# Reading a Nanobody Interface on a Rhodobacterales Kinase

Target, a putative serine-protein kinase from Rhodobacterales (possibly one domain of it): MESEQLRPFRVCVESGQYAAREALREFLDALRPLKLDVEESGTIELVLAEVLNNIVEHAYPPSQPSGPIAIECAHRQDGLILKIKDEGHAMPDGKMPLGELTPLDVELEDMPEGGFGWFLISHLAKDVRYARVGHENHLNMRLAVGTS

Starting nanobody, 125 residues: QVQLVESGGGSVQAGGSLRLSCAASGQTSGIEVMGWFRQAPGKEREGVAALFVSNRTAYYADSVKGRFTVSLDNAKNTVYLQMNSLKPEDTALYYCAARASERVPDDVEEYTEYWGQGTQVTVSA

Computed backbone of the complex, before any changes:
Amino acid sequence: MESEQLRPFRVCVESGQYAAREALREFLDALRPLKLDVEESGTIELVLAEVLNNIVEHAYPPSQPSGPIAIECAHRQDGLILKIKDEGHAMPDGKMPLGELTPLDVELEDMPEGGFGWFLISHLAKDVRYARVGHENHLNMRLAVGTS
Amino acid sequence: QVQLVESGGGSVQAGGSLRLSCAASGQTSGIEVMGWFRQAPGKEREGVAALFVSNRTAYYADSVKGRFTVSLDNAKNTVYLQMNSLKPEDTALYYCAARASERVPDDVEEYTEYWGQGTQVTVSA
């Protein structure tokens, strides 16, 4: 069984000002068996922090009740497959501001955040897909880390 | 604390080249990513290039791929941006930036982004 990469796992937190920090701690702890190097762990931390902060800001704004955020992870030969779900408000224009799902009329260089987060997400997250399914936002992506 | 100082900006004709430098000082051992951003008048600041310090993996904005190269001299804690085939659209104030991690209680890593003052690049037609 240890010859398998990693069993699929799930991290669930409540939205709030510390949600990203709490989720990242649990997520990275669950990835310990992969023995990722510093750059791989930094990639995961960067991408998830930006995604989770985006969810807290847009799906659960202060005028709305808090709610759950769930991160499902599976490890495959081509990296980590992430499915991130929340029960908050639909994303503006039905699009997540990440990769292919970033609003169609907004270029990455035109986004309001001018820091490393958005710049690096466009290069680090692959196969990004956003959908509203019932009352949930579903964001899927692949991070090319932990490959063999 | 990390301090970043850019240099190498200036004026150049379209098609020309410039090389920007950014020297990092202070507590540099925690720096994981260094990069370059730019801001033209009336526009939002945008990413240009970034480089992971440990393995030198580099990423570029689509608008500069093939023309710009980011590199690092670890001995000098200095990141460079070689800009070739410059266009008037590249005119902007160019900032060096660094992302550094810090371990806090409970072994959680937190990070801070540090920014330079910027160096002007002007490309005339």

The site on the target is built mostly from helices, with a loop at one edge. Phe116, Phe119, Leu120 and Leu124 make it greasy; Glu39 and Glu45 make part of it acidic; Ser41 and Gly42 lie between those two glutamates. In the starting model, the binder's Val33, Ala50 and Ala97 rest against the target's Phe116, its Tyr59 covers Phe119, Leu120, His123 and Leu124, and its Ser54 hydrogen-bonds to Glu39.

Every structure and every verdict on binding here is computed; none has been measured in a laboratory. Each trial changes the current lead, and a replacement is carried forward only if the variant is predicted to be better.

## 1. Alanine 58 to proline, with alanine 100 to glycine

Q: Are alanine 58 to proline and alanine 100 to glycine, made together, likely to be harmful to binding?

A: No, they are predicted to be neutral, and the current lead stays as it is. Residue 58 is in CDR2 and residue 100 in CDR3. Neither has a steady contact with the target before or after the replacement. With no contact to lose, little change is a reasonable result.

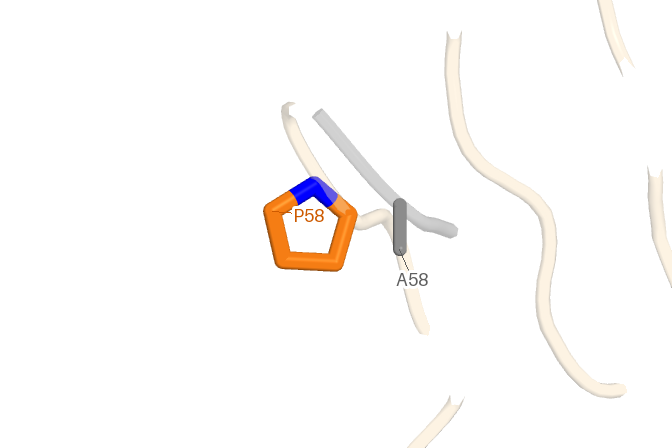
Alanine 58 to proline, with the old side chain in gray and the new one in orange; no target residue (these would be blue) is close enough to be drawn. Throughout, dashed lines are the polar contacts of just the one model drawn; the text goes by what most predictions agree on, which may be fewer bonds.

## 2. Arginine 99 to methionine

Q: Evaluate arginine 99 to methionine: better binder, worse binder, or equivalent?

A: Equivalent, by prediction, so the lead is unchanged. Arg99, in CDR3, lies against the target's Leu46 and Phe116. Met99 keeps Phe116 but loses Leu46, while the binder's Phe52 picks up Leu46 and its Phe37 reaches Phe119. Methionine is nonpolar and can still sit against a phenylalanine, which probably helps it stand in for arginine here.

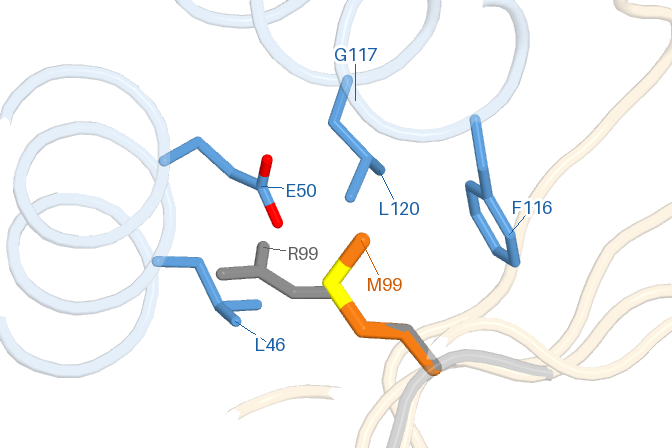
Arginine 99 to methionine, the old binder laid onto the new pose, near the target's Leu46, Phe116 and Leu120.

## 3. Alanine 50 to methionine, with glutamate 113 to lysine

Q: In terms of binding, is the variant with alanine 50 to methionine and glutamate 113 to lysine an improvement or a regression over the current lead?

A: Neither; it is predicted to perform on par, and the lead stays. In the lead, Ala50 of CDR2 touches the target's Phe116 and Phe119, while the side chain of Glu113, in CDR3, hydrogen-bonds to the backbone of Phe116. The model cannot place either new side chain with confidence, so the contacts do not explain why the ranking holds.

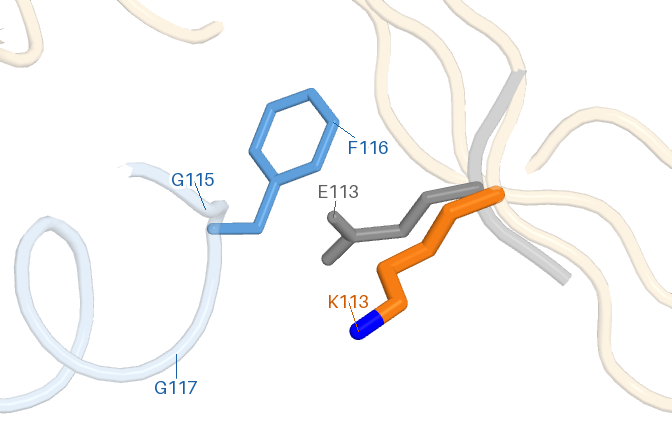
Glutamate 113 to lysine, the variant laid onto the earlier design's pose, near the target's Gly115, Phe116 and Gly117.

## 4. Arginine 99 to tyrosine

Q: Would ordering arginine 99 to tyrosine give me a better binder than I have now?

A: No, an equivalent binder is predicted, and the lead is kept. This is the CDR3 position from trial 2, where arginine lies on the target's Leu46 and Phe116. Tyr99 has no reliably modelled position, so its contacts cannot be compared. At this stage arginine, methionine and tyrosine all rank alike at position 99.

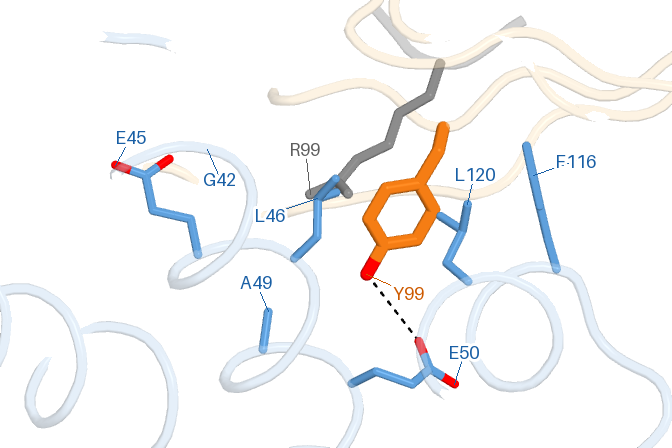
Arginine 99 to tyrosine, near the target's Glu45, Leu46, Phe116 and Leu120.

## 5. Aspartate 106 to tyrosine

Q: Is aspartate 106 to tyrosine likely to be harmful to binding?

A: No, it is likely neutral by prediction, and the lead does not change. Residue 106 is in CDR3, but neither the aspartate nor the tyrosine holds a steady contact with the target. A large aromatic ring probably adds little where it has no lasting partner.

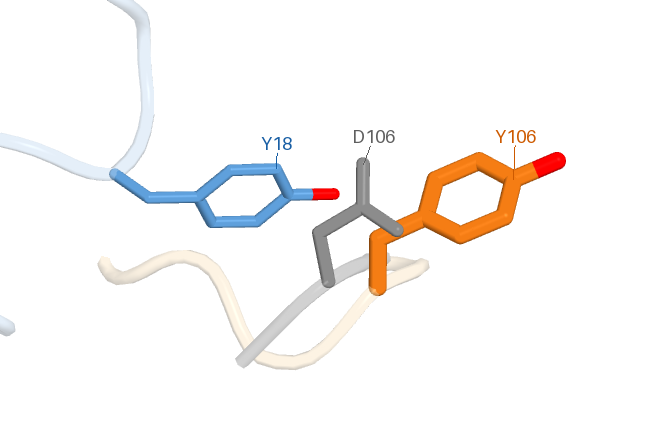
Aspartate 106 to tyrosine, the old binder laid onto the new pose, with the target's Tyr18.

## 6. Glutamate 32 to tyrosine

Q: Evaluate glutamate 32 to tyrosine: better binder, worse binder, or equivalent?

A: A better binder, by a large predicted margin; tyrosine 32 is carried forward. Glu32, in CDR1, only grazes the target's Val38. Tyr32 settles against Glu39 and Gly42. Nearby, the backbones of the binder's Val53 and Ser54 now hydrogen-bond to Glu39, and its Arg99 forms a salt bridge with Glu45. A likely reason is that the replacement takes a negative charge away from an acidic patch and puts a broad aromatic ring there.

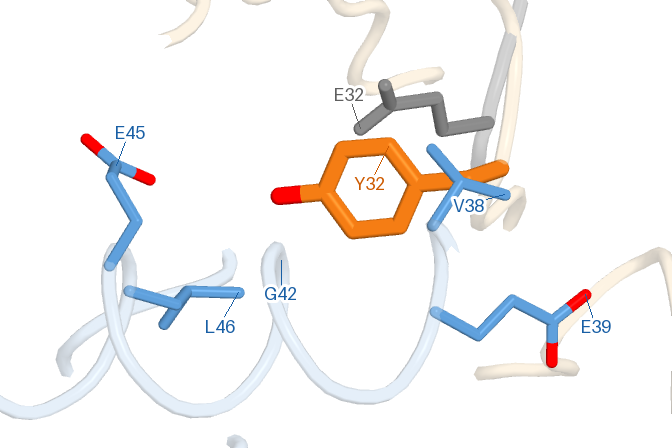
Glutamate 32 to tyrosine, near the target's Val38, Glu39, Gly42 and Glu45.

## 7. Arginine 99 to proline, with aspartate 107 to lysine

Q: In terms of binding, is the variant with arginine 99 to proline and aspartate 107 to lysine an improvement or a regression over the current lead?

A: A predicted regression, so neither replacement is kept. Both residues are in CDR3. Pro99 still touches the target's Leu46 and Phe116 but loses arginine's salt bridge with Glu45, as an uncharged side chain must. Residue 107 has no steady contact either way. The whole pose also shifts: the binder's Glu113 no longer packs on Phe116, nor Trp115 on Gly115, although Tyr32 gains a hydrogen bond to the backbone of Gly42. The two replacements cannot be judged separately.

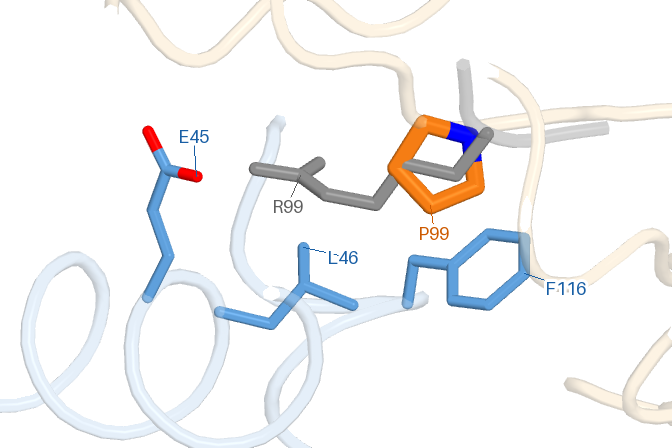
Arginine 99 to proline, near the target's Glu45, Leu46 and Phe116.

## 8. Tyrosine 59 to asparagine

Q: Would ordering tyrosine 59 to asparagine give me a better binder than I have now?

A: No, a worse binder is predicted, and tyrosine 59 stays. This CDR2 tyrosine covers the target's Leu120, His123 and Leu124. Asn59 gives up all of them and touches Phe119 instead, and the backbone hydrogen bond from the binder's Val53 to Glu39 disappears. Asparagine is probably too small and too polar to replace an aromatic ring over leucines.

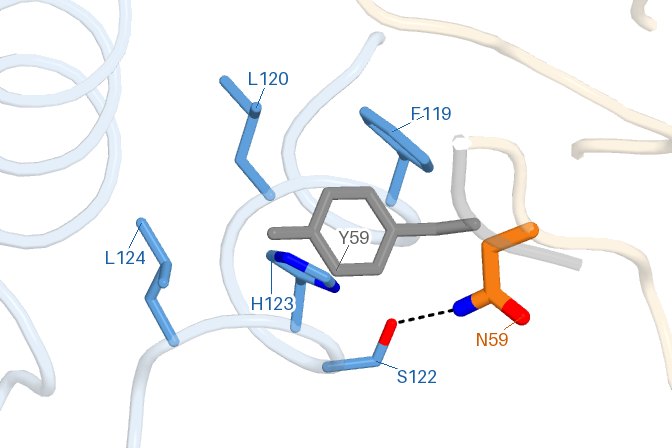
Tyrosine 59 to asparagine, near the target's Phe119, Leu120, His123 and Leu124.

## 9. Asparagine 55 to serine, with tyrosine 111 to phenylalanine

Q: Are asparagine 55 to serine and tyrosine 111 to phenylalanine, made together, likely to be harmful to binding?

A: No, the pair is predicted to be beneficial, and both replacements are carried forward. In CDR2, Asn55 has only a marginal contact with the target's Glu39, whereas Ser55 hydrogen-bonds to it through both backbone and side chain. In CDR3, Phe111 keeps tyrosine's contacts with Gly42 and Glu45 and adds Ser41, to which the binder's Glu109 now hydrogen-bonds. Serine's hydroxyl is a natural partner for a carboxylate, but the gain belongs to the pair, since neither replacement is tried alone.

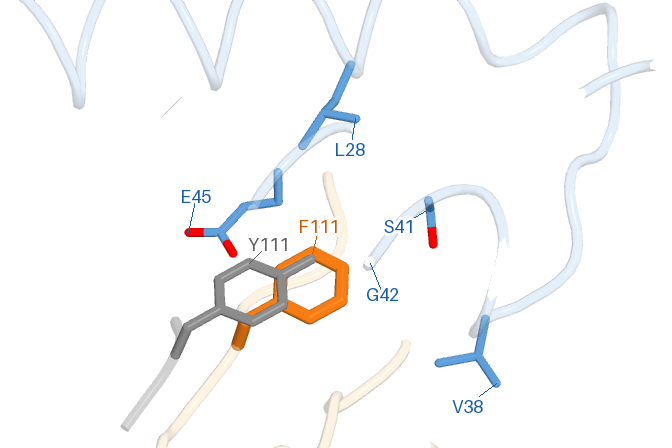
Tyrosine 111 to phenylalanine, near the target's Leu28, Ser41, Gly42 and Glu45.

## 10. Glycine 30 to arginine, with glutamate 113 to aspartate

Q: Evaluate glycine 30 to arginine together with glutamate 113 to aspartate: better binder, worse binder, or equivalent?

A: A worse binder, by prediction; the lead keeps glycine 30 and glutamate 113. Arg30, in CDR1, finds no steady partner. Asp113, in CDR3, loses glutamate's hydrogen bond to the backbone of Phe116 and is left with a marginal contact. It carries the same charge on a shorter side chain, which may be why it falls short. A new salt bridge between the binder's Asp107 and the target's Arg32 does not make up the difference, and the share of each replacement is unknown.

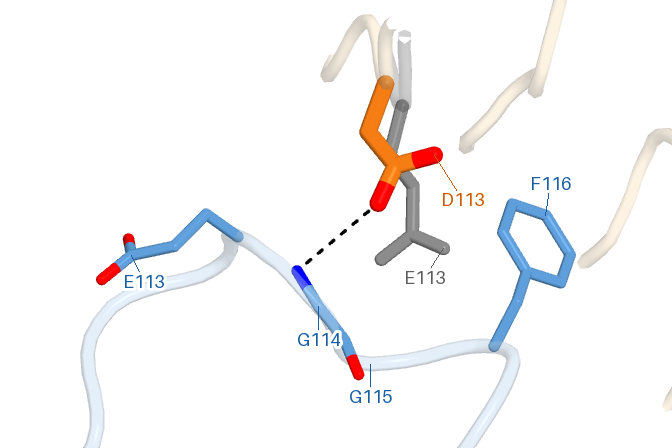
Glutamate 113 to aspartate, near the target's Glu113, Gly114, Gly115 and Phe116.

## 11. Tyrosine 32 to tryptophan, with serine 55 to threonine

Q: In terms of binding, is the variant with tyrosine 32 to tryptophan and serine 55 to threonine an improvement or a regression over the current lead?

A: Neither; it is predicted to perform on par, so tyrosine 32 and serine 55 remain. Trp32 keeps tyrosine's contacts with the target's Val38, Glu39 and Gly42 and adds Leu46. Thr55 keeps both hydrogen bonds to Glu39. Each replacement preserves the character of the original, one aromatic and the other bearing a hydroxyl, which fits an even result.

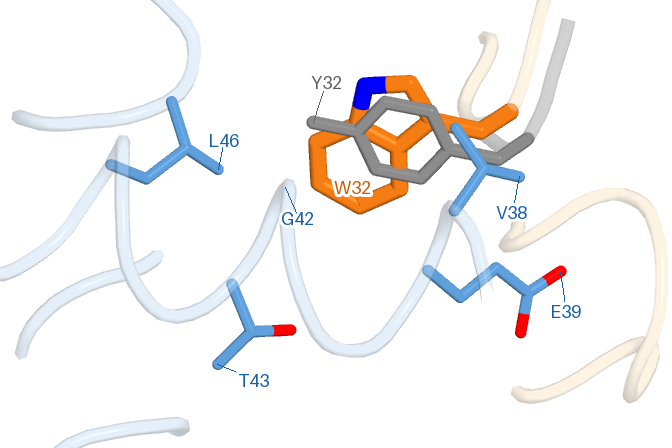
Tyrosine 32 to tryptophan, near the target's Val38, Glu39, Gly42 and Leu46.

## 12. Phenylalanine 111 to arginine

Q: Would ordering phenylalanine 111 to arginine give me a better binder than I have now?

A: No, a far worse binder is predicted, and phenylalanine 111 stays. Arg111 still lies against the target's Gly42 and Glu45 and hydrogen-bonds to Ser41. However, the binder's Glu109 loses its own hydrogen bond to Ser41, and Val108 comes away from Arg25. The opposite charge of Glu45 might seem inviting, but the model shows no salt bridge; this spot probably favors a nonpolar ring over a charged chain.

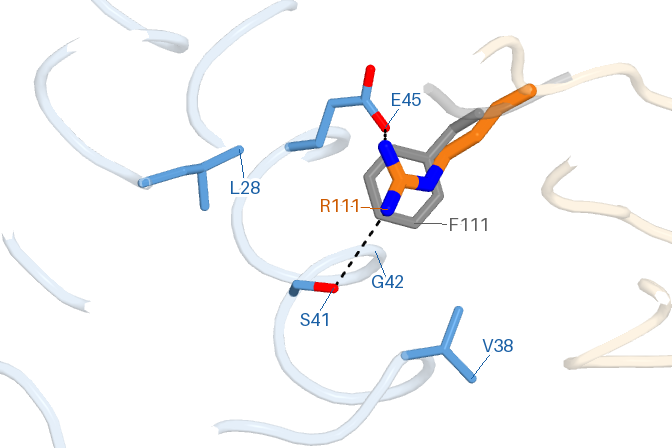
Phenylalanine 111 to arginine, near the target's Leu28, Ser41, Gly42 and Glu45.

## 13. Serine 54 to threonine

Q: Is serine 54 to threonine likely to be harmful to binding?

A: No, it is likely neutral by prediction, and serine 54 is kept. This CDR2 residue hydrogen-bonds to the target's Glu39 through its backbone and also packs against it. Thr54 keeps the backbone bond and exchanges the packing for a side-chain hydrogen bond. Both residues are small and carry a hydroxyl, so similar behavior is unsurprising.

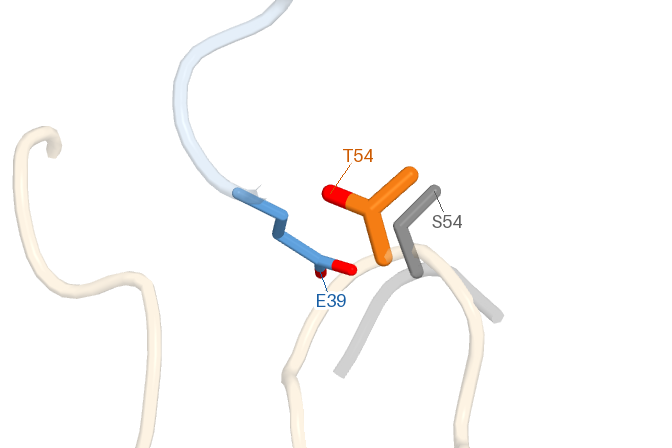
Serine 54 to threonine, beside the target's Glu39.

## 14. Tyrosine 32 to methionine

Q: Evaluate tyrosine 32 to methionine: better binder, worse binder, or equivalent?

A: A worse binder, by a large predicted margin; tyrosine 32 stays. Met32 touches the same target residues, Val38, Glu39 and Gly42. The losses are around it: Val53's backbone hydrogen bond to Glu39, Ser54's packing on Glu39, and Glu109's hydrogen bond to Ser41. Methionine has no aromatic ring, and that may be what the neighboring contacts depend on.

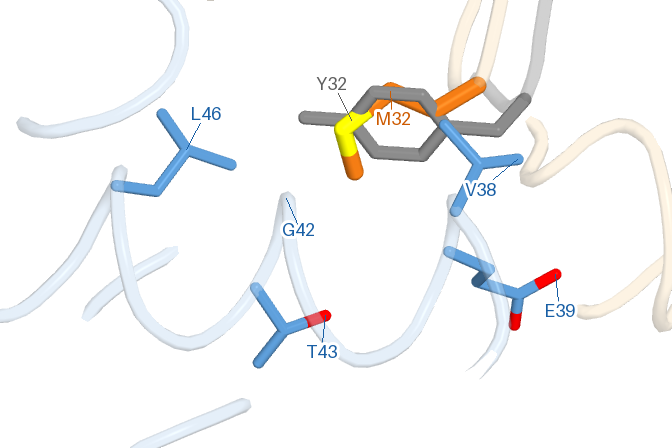
Tyrosine 32 to methionine, near the target's Val38, Glu39, Gly42 and Leu46.

## 15. Tyrosine 32 to isoleucine

Q: In terms of binding, is the tyrosine 32 to isoleucine variant an improvement or a regression over the current lead?

A: A predicted regression, so tyrosine 32 stays. Ile32 keeps the target's Val38 and Glu39 but loses Gly42, and the same neighboring contacts vanish as with methionine. New ones, from the binder's Phe37 to Phe119 and from Arg45 to the backbone of Gly114, do not compensate. Isoleucine is smaller than tyrosine and not aromatic, which probably leaves the patch less well covered.

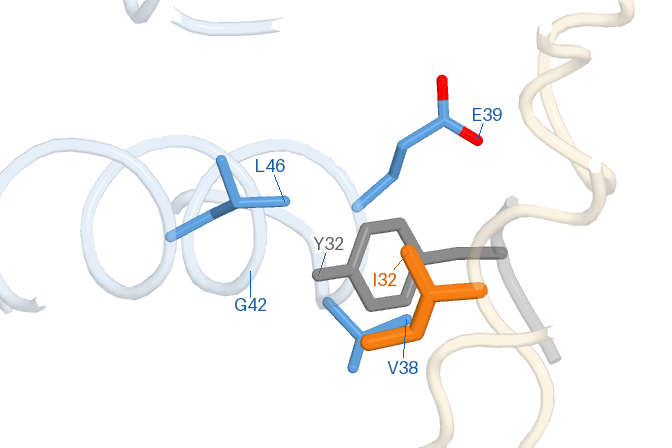
Tyrosine 32 to isoleucine, near the target's Val38, Glu39, Gly42 and Leu46.

## The overall best design

The best design is the lead from trial 9: the starting nanobody with tyrosine 32, serine 55 and phenylalanine 111. It is predicted to bind far better than the start, though its interface is modelled with only moderate confidence.

Final design: QVQLVESGGGSVQAGGSLRLSCAASGQTSGIYVMGWFRQAPGKEREGVAALFVSSRTAYYADSVKGRFTVSLDNAKNTVYLQMNSLKPEDTALYYCAARASERVPDDVEEFTEYWGQGTQVTVSA

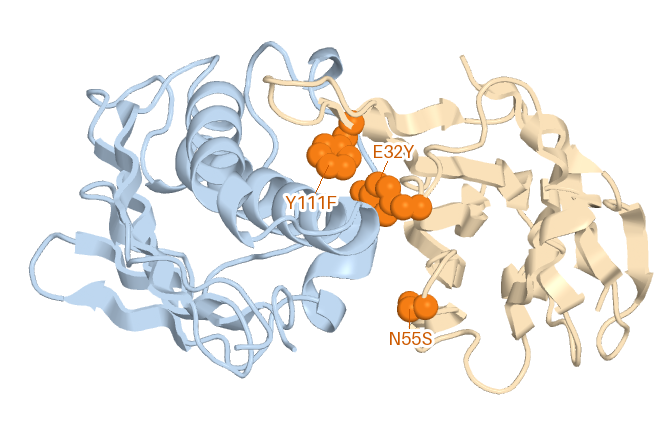
The whole final complex, with the target in pale blue, the binder in pale orange, and the side chains that differ from the start as orange spheres.

## What this target wants from a binder

The predictions favor an aromatic side chain at position 32, over the target's Val38, Glu39 and Gly42. Tyrosine far outranks glutamate there, methionine and isoleucine both fall behind, and tryptophan holds level, though it was tried alongside a change at 55. Contact alone is not enough, since methionine touches the same residues as tyrosine.

Around Glu39, small hydroxyl side chains suit CDR2. Serine and threonine rank alike at 54, and both keep the hydrogen bonds at 55, though 55 was never tested alone. Position 59 favors tyrosine over asparagine, to cover Leu120, His123 and Leu124.

At position 111, beside Ser41, Gly42 and Glu45, the predictions favor a nonpolar ring and count heavily against arginine. Phenylalanine's edge over tyrosine is less certain, because it arrived together with serine 55.

Position 99 is more forgiving: arginine, methionine and tyrosine were equivalent in the starting design. Arginine later pairs with Glu45, and proline did worse, but only in company with another change. Position 113 is unresolved, since lysine was neutral and aspartate worse, each in a pair.

The things to avoid are a negative charge at 32, a small polar residue at 59, a positive charge at 111, and effort spent on positions such as 106 that have no steady contact with the target.